# Designing a minibinder for a bacterial sugar O-acetyltransferase

How can a small protein grip a surface that is both oily and charged? This site on a bacterial sugar O-acetyltransferase consists largely of strands, where valine, leucine and isoleucine lie beside arginine, lysine and acidic residues. A binder must cover nonpolar surface while compensating the polar groups it takes away from water.

Target sequence: MRCRCLKDLTFFKKMLTGGIIRNDEMGEAWEVVFRTQRLSPVLNASTTIDKMRERLSEIIGTKIDTSTIVFVPFYTNFGKHIELGKNVFINHACTFLDLGGIAIQNDVQIGPKVNLITENHPVDPAKRKYLDLRSILIKRMPG

Starting minibinder, 65 residues: MKIIDNIQIKYKDFPKTIGASIFDDLKPGESIEFEIQGAEVLAKRQEDGSIKYTLDDPDLEVKEI

A model of the two together, with the target as the first chain:
């Protein structure tokens, strides 16, 4: 699987623009989900801040700034649509379901057990062939 | 006073539930902004410990749960 520039039309870019994704369009996105599932236990077994950052950087596909700290356990189903700024802190047991895109800008502090969910599922998902995706951006604002 | 476990931000027909612990480190006067596909919710910690929400789009709704 390859990242492409912004002018390329890829399914991953479509996911970030929001709206309905059909189940049969997931294709290569499933490969990312399964890769993240395989890497997740390794991340969550980390015992040092540097290992947590390194292993999460592998999941999200970009290097996390050294000023940013993410405590484990940390849960994500995709990973590739997470962006973390500088001086970000994410406490224990957060879940980011990032199919639709999650961006945490500089200086944001996130407490434990925060869930950020960019996908919508009906009560009976067996009756739906779609995911409805909406991005989330979080900024720290000075008072 | 109610204990708030979550907030629900709804933009048109797409609700999101966000854990209220996202506000735990927010001091009075400080704010967090959420953008849901570009629509903005500003959440500001008040002196009395509550959160005041300012919405920039008439299709936004916020509930504390």
């Amino acid at each position: 699987m390859r990242c492409r520039c912004l002018k390329d039309l890829t399914f991953f870019k479509k996911m970030l623009t929001g709206g309905i994704i059909r189940n049969d369009e997931m294709g290569e996105a499933w490969e990312v989900v399964f890769r993240t599932q395989r890497l997740s236990p390794v991340l969550n077994a980390s015992t040092t801040i540097d290992k947590m950052r390194e292993r999460l950087s592998e999941i999200i596909g970009t290097k996390i700034d050294t000023s940013t700290i993410v405590f484990v356990p940390f849960y994500t189903n995709f990973g590739k649509h997470i962006e973390l700024g500088k001086n970000v802190f994410i406490n224990h047991a957060c879940t980011f379901l990032d199919l639709g895109g999650i961006a945490i800008q500089n200086d944001v502090q996130i407490g434990p057990k925060v869930n950020l969910i960019t996908e919508n599922h009906p009560v009976d998902p067996a009756k739906r062939k779609y995911l409805d995706l909406r991005s989330i951006l979080i900024k720290r604002m000075p008072g | 006073m109610k204990i708030i476990d979550n907030i629900q931000i709804k933009y048109k027909d797409f609700p999101k539930t966000i854990g209220a612990s996202i506000f735990d480190d927010l001091k009075p006067g400080e704010s967090i902004e959420f953008e849901i596909q570009g629509a903005e919710v500003l959440a500001k910690r008040q002196e009395d410990g509550s959160i005041k929400y300012t919405l920039d789009d008439p299709d936004l709704e916020v509930k504390e749960i």

All structures and binding outcomes here are computed predictions, and none has been measured. Each design mutates the template, meaning the best binder so far, initially the starting sequence. Residues belong to the binder unless identified as the target's.

## 1. Positions 32, 34 and 36

Is predicted binding tighter or looser after I to Y at position 32, F to I at position 34 and I to L at position 36?

Neither, really, so the template stays. On strand 3, Y32 reaches target V108 and hydrogen-bonds to target Q109 and R140, while L36 still rests against target I136. However, I34 loses the ring's packing against target I138, and salt bridges to target K139 disappear. Gains and losses may cancel.

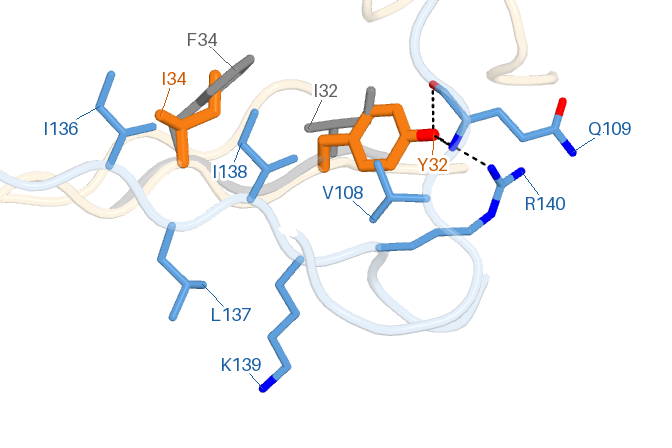
I to Y at position 32 and F to I at position 34 (old side chains gray, new orange), with target V108, I138 and R140 in blue. Only one of the repeated predictions is pictured each time, with dashes for its possible hydrogen bonds; the text follows the consensus of the predictions, so the two can differ.

## 2. Position 36

Is I to N at position 36 predicted to improve on the template?

No, it is a step backward. I36, on strand 3, lies against target I136, and a polar amide probably suits that hydrocarbon poorly. The mutant cannot be placed reliably, so its contacts are unknown.

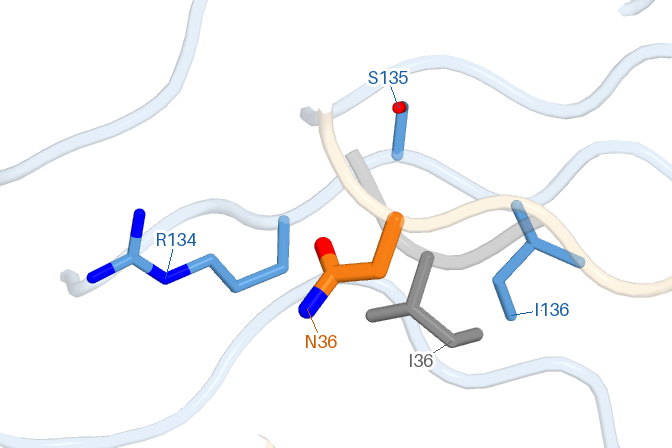
I to N at position 36, with target R134, S135 and I136.

## 3. Position 21

True or false: S to T at position 21 leaves predicted binding about equal?

True, and the template is unchanged. Threonine's extra methyl group turns a glancing contact between helix 1 and target V114 into packing. Other contacts form, but K16 loses its hold on target I117 and I136, perhaps offsetting them.

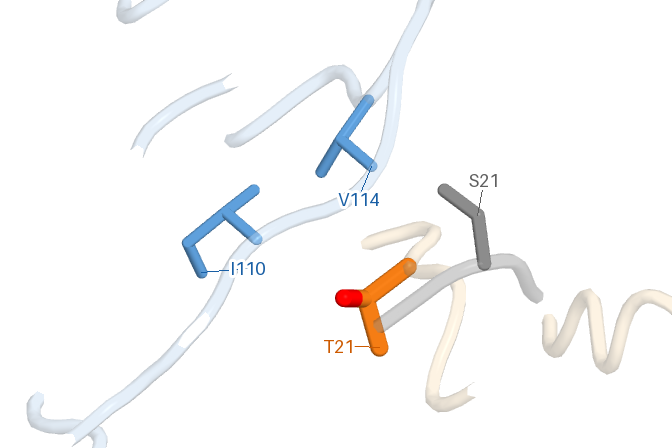
S to T at position 21 near target I110 and V114, with the old binder overlaid on the new pose.

## 4. Position 17

In which direction does T to E at position 17 shift predicted affinity?

Downward. T17, on strand 2, only grazes target N115, and the mutant has no dependable pose. The contacts do not explain the loss.

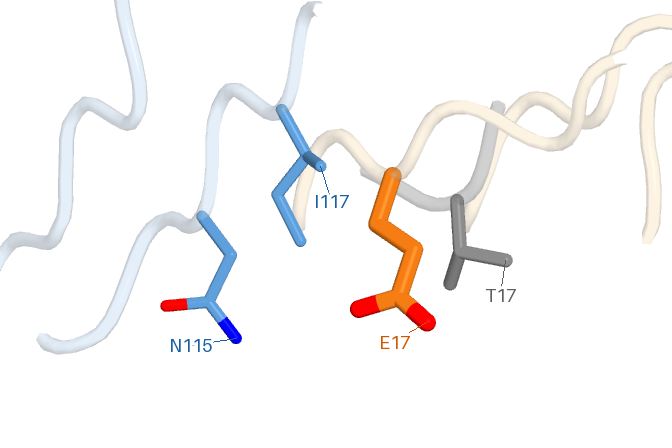
T to E at position 17, with target N115 and I117.

## 5. Positions 19, 33 and 34

Do G to P at position 19, E to D at position 33 and F to L at position 34 favor or disfavor modelled binding?

They disfavor it, and no trustworthy complex emerges. In the template, E33 pairs with the backbone of target K139 and F34 covers target I138. Proline might distort strand 2, and the smaller side chains might fall short, but the effects cannot be separated.

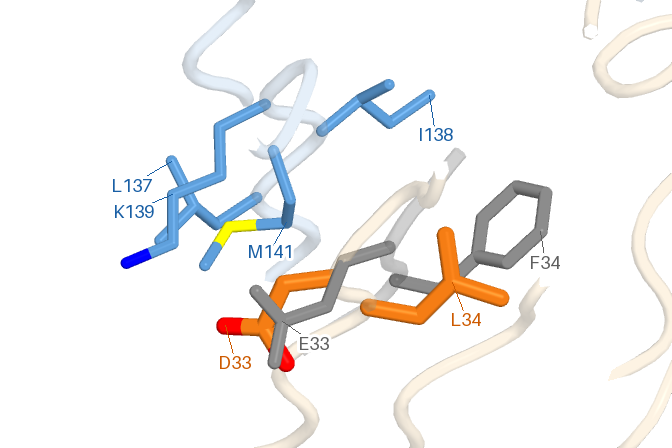
E to D at position 33 and F to L at position 34, with target I138, K139 and M141.

## 6. Positions 13 and 16

Is predicted binding tighter or looser after D to N at position 13 and K to L at position 16?

Far tighter, and this design becomes the template. Loop residue 13, previously without a steady partner, gains a backbone hydrogen bond to target N120. On strand 2, L16 gives up lysine's hydrogen bonds to target I117 and R134 and merely brushes target N115 and L116. Removing a positive charge beside target R134 may help, although neither mutation is tested alone.

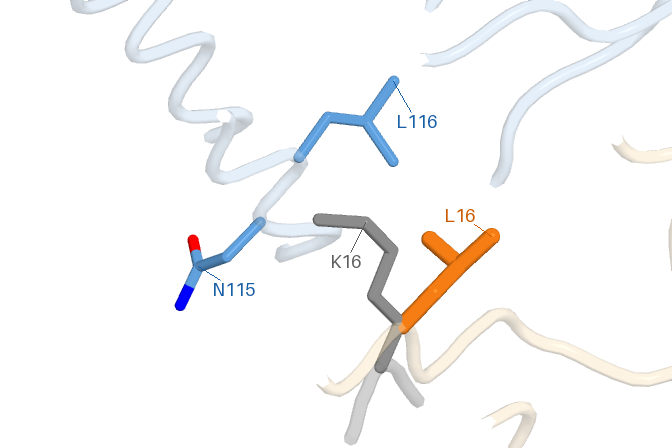
K to L at position 16 near target N115 and L116, with the old binder overlaid on the new pose.

## 7. Position 30

Would you expect E to N at position 30 to improve on the template?

No, it is predicted to be a large step backward. E30, on strand 3, forms a salt bridge with target R140 and touches target P142. The shorter, neutral N30 only skims target G143, suggesting that the charge pair matters.

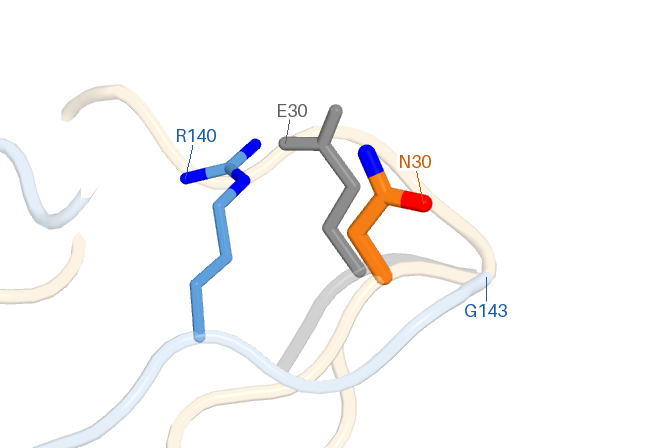
E to N at position 30 near target R140 and G143, with the old binder overlaid on the new pose.

## 8. Positions 33 and 37

True or false: E to G at position 33 with Q to Y at position 37 leaves predicted binding about equal?

False; it is much worse. G33 keeps its backbone pairing but loses contact with target M141. Loop residue Q37 hydrogen-bonds to target T17 and S135, whereas Y37 packs and bonds around target L133 and R134. Those replacements may be inadequate, or flexible glycine may loosen strand 3.

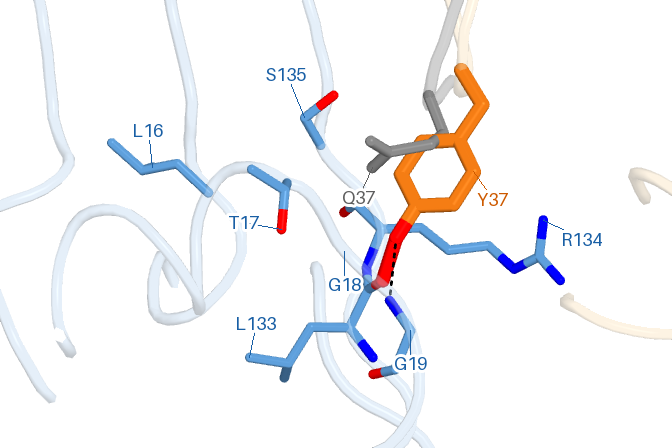
Q to Y at position 37, with target T17, L133, R134 and S135.

## 9. Positions 33 and 37

Which way does computed affinity move with E to Q at position 33 and Q to F at position 37?

Sharply downward. Q33 preserves glutamate's contacts, but F37 lies against target G18 and L133 through S135 without glutamine's hydrogen bonds. Both designs with a ring here also lose the bond from N13 to target N120. Position 37 is therefore the likelier cause, though it is not isolated.

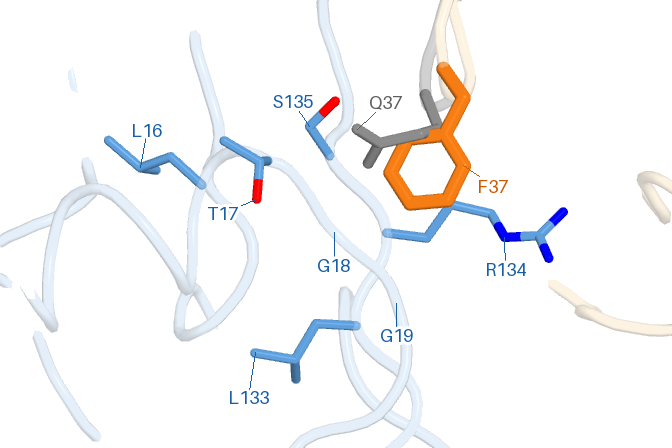
Q to F at position 37, with target G18, L133, R134 and S135.

## 10. Position 25

Does D to L at position 25 favor or disfavor predicted binding?

It strongly disfavors it. Loop residue D25 hydrogen-bonds to target Q109 and makes a backbone hydrogen bond to target R140. L25 keeps neither, so this spot appears to need a polar partner.

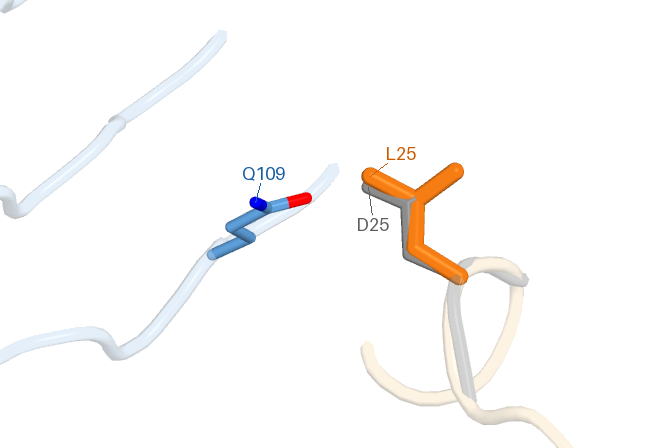
D to L at position 25 near target Q109, with the old binder overlaid on the new pose.

## 11. Position 19

Is modelled binding tighter or looser after G to S at position 19?

Tighter, and S19 joins the template. Both residues make only faint contact with target V114, but I22 now settles against target V108. Serine, being less flexible than glycine, may steady strand 2 and the nearby helix.

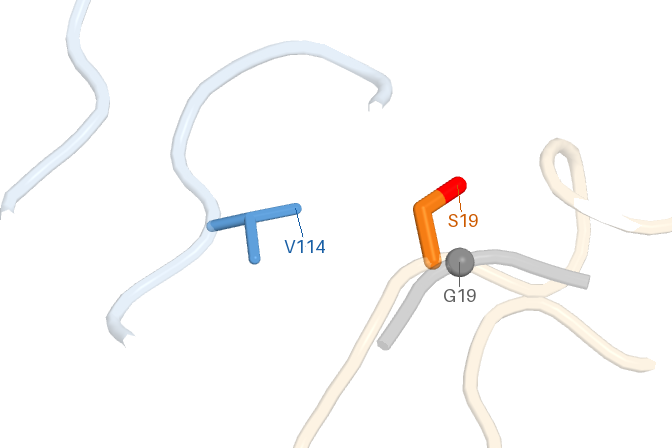
G to S at position 19, with target V114.

## 12. Position 19

Is S to F at position 19 predicted to be an improvement?

No, it is a major setback. The ring reaches target K113, while I22 loses its packing against target V108. A bulky residue here may hold the helix away from the target.

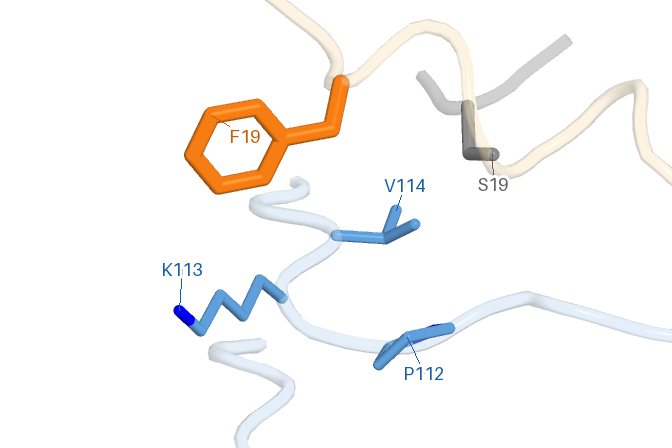
S to F at position 19, with target P112, K113 and V114.

## 13. Positions 13 and 14

True or false: a design with N to D at position 13 and F to K at position 14 roughly matches the template?

False; it is predicted to bind worse. F14, on strand 2, spreads across target T118 through N120 and D132 through R134. K14 gains a salt bridge to target D132 but covers much less, and D13 lacks asparagine's bond to target N120. The charge pair seems insufficient compensation.

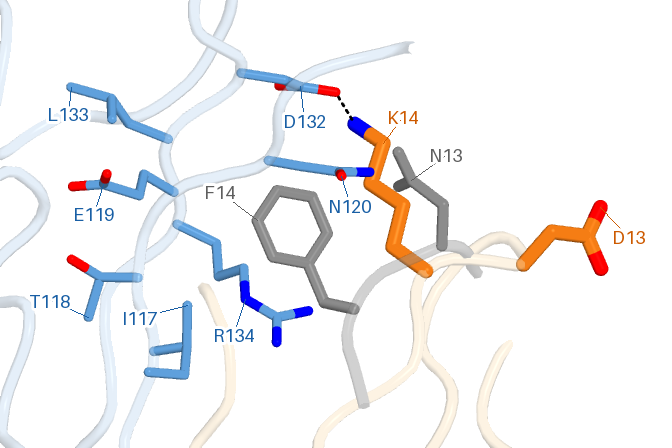
N to D at position 13 and F to K at position 14, with target N120, D132 and R134.

## 14. Positions 11, 22 and 26

In which direction do Y to H at position 11, I to V at position 22 and L to R at position 26 shift predicted affinity?

Steeply downward. H11, on strand 1, engages target R134, and loop residue R26 meets target M141, but the shorter V22 loses target V108. L26 sat near target R140, so arginine there might be repelled. The whole binder shifts, making blame hard to assign.

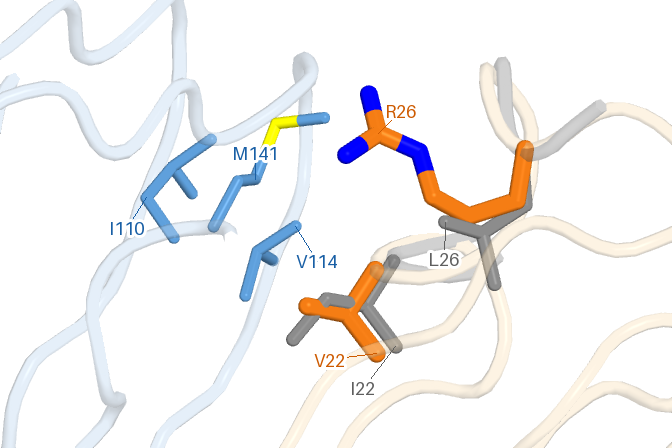
I to V at position 22 and L to R at position 26 near target I110, V114 and M141, with the old binder overlaid on the new pose.

## 15. Position 56

Does D to N at position 56 favor or disfavor computed binding?

Neither, it seems, and the template keeps D56. This loop position has no lasting target contact with either side chain, which probably explains the indifference.

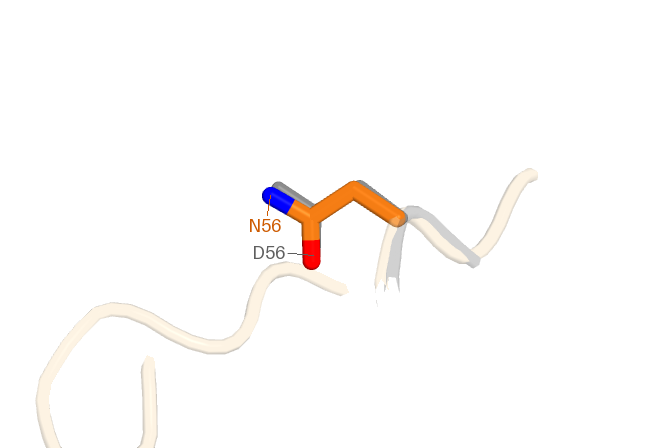
D to N at position 56, with no target residue close enough to draw.

## 16. Positions 13, 33 and 61

Is predicted binding tighter or looser after N to D at position 13, E to K at position 33 and E to K at position 61?

Tighter, and all three enter the template. With F14 present, D13 keeps the backbone bond to target N120 and adds a salt bridge to target R134, despite the like charge of target D132 nearby. K33 retains its backbone pairing and adds packing against target K139 and M141. K61, on strand 6, makes no steady contact. The mutations' separate contributions are unresolved here.

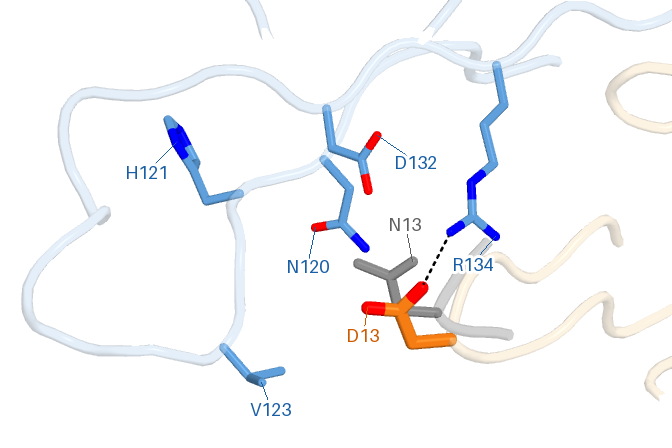
N to D at position 13, with target N120, D132 and R134.

## 17. Positions 33 and 56

Are K to E at position 33 and D to N at position 56 predicted to improve on the template?

No, they are a step backward. Since the mutation at position 56 makes little difference alone in design 15, losing K33 is the probable cause. E33 touches the same target residues, K139 and M141, so its own contacts do not explain why, although neighboring S31 loses packing against target M141.

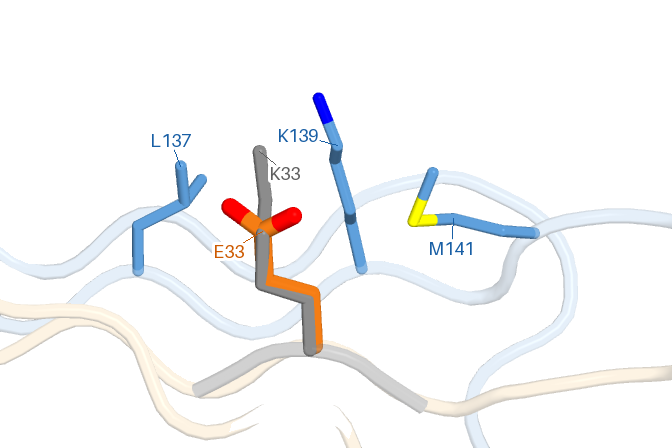
K to E at position 33, with target L137, K139 and M141.

## 18. Positions 34 and 42

True or false: F to L at position 34 with L to F at position 42 leaves modelled binding about equal?

False; it is worse. L34 still meets target I138, and F42, on strand 4, now presses against target M141. Yet D13 loses its bond to target N120, I22 its packing against target V108, and D25 its salt bridge to target R140. Relocating the ring may disturb the wider fit.

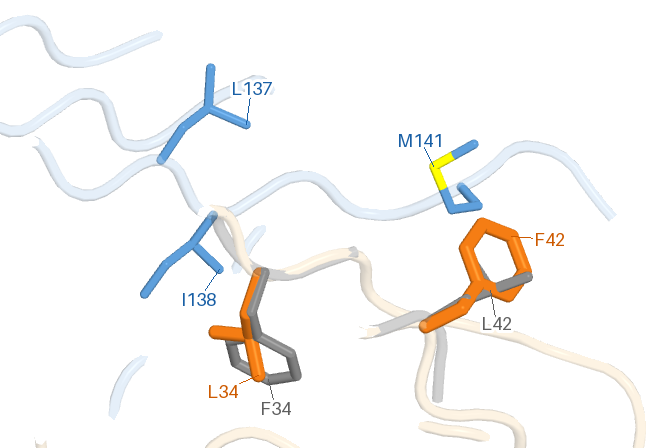
F to L at position 34 and L to F at position 42, with target L137, I138 and M141.

## 19. Position 18

Which way does I to T at position 18 move predicted affinity?

Far downward. I18, on strand 2, nestles against target V114, which the smaller T18 scarcely reaches. Threonine probably both sacrifices nonpolar packing and puts a hydroxyl in oily surroundings.

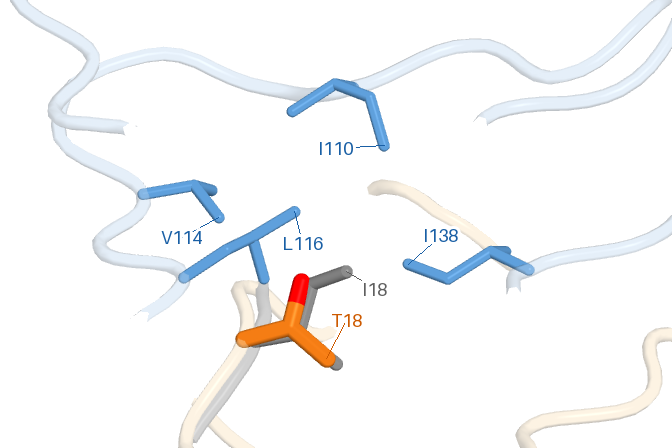
I to T at position 18, with target I110, V114, L116 and I138.

## What this target wants from a binder

The best overall is design 16, predicted to bind far better than the start. Its net mutations are K to L at position 16, G to S at position 19, and E to K at positions 33 and 61. Position 13 is back to its original aspartate.

Final sequence: MKIIDNIQIKYKDFPLTISASIFDDLKPGESIKFEIQGAEVLAKRQEDGSIKYTLDDPDLKVKEI

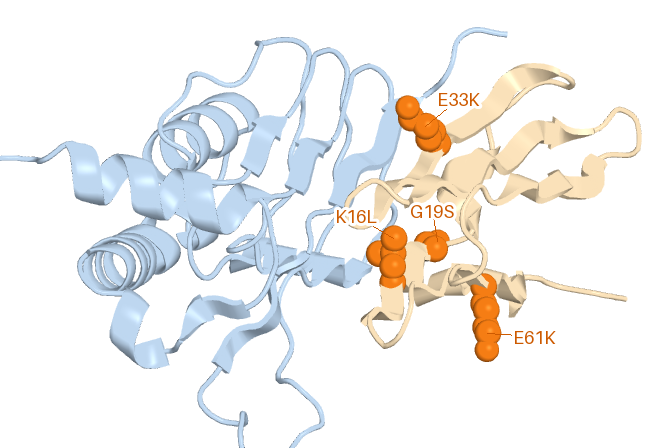
The final complex, with the target pale blue, the binder pale orange and side chains that differ from the start as orange spheres.

The predictions favor a binder whose residues 31, 33, 35 and 37 pair backbone to backbone with target M141, K139, L137 and S135. Alongside, they favor substantial nonpolar side chains: F14 over the patch around target N120 and R134, L16 on target I136, I18 on target V114, I22 on target V108 and F34 on target I138.

Polar partners complete the modelled interface. Acidic D25 and E30 meet target R140, D13 meets target R134, and the amide of Q37 bonds to target T17 and S135. Small serine suits position 19, and lysine appears preferable to glutamate at position 33.

The clearest things to avoid, judging by single mutations, are polar replacements for I18 or I36, loss of the acids at positions 25 and 30, glutamate at position 17 and a bulky ring at position 19. Combined mutations also warn, less directly, against lysine at position 14 and aromatic residues at position 37.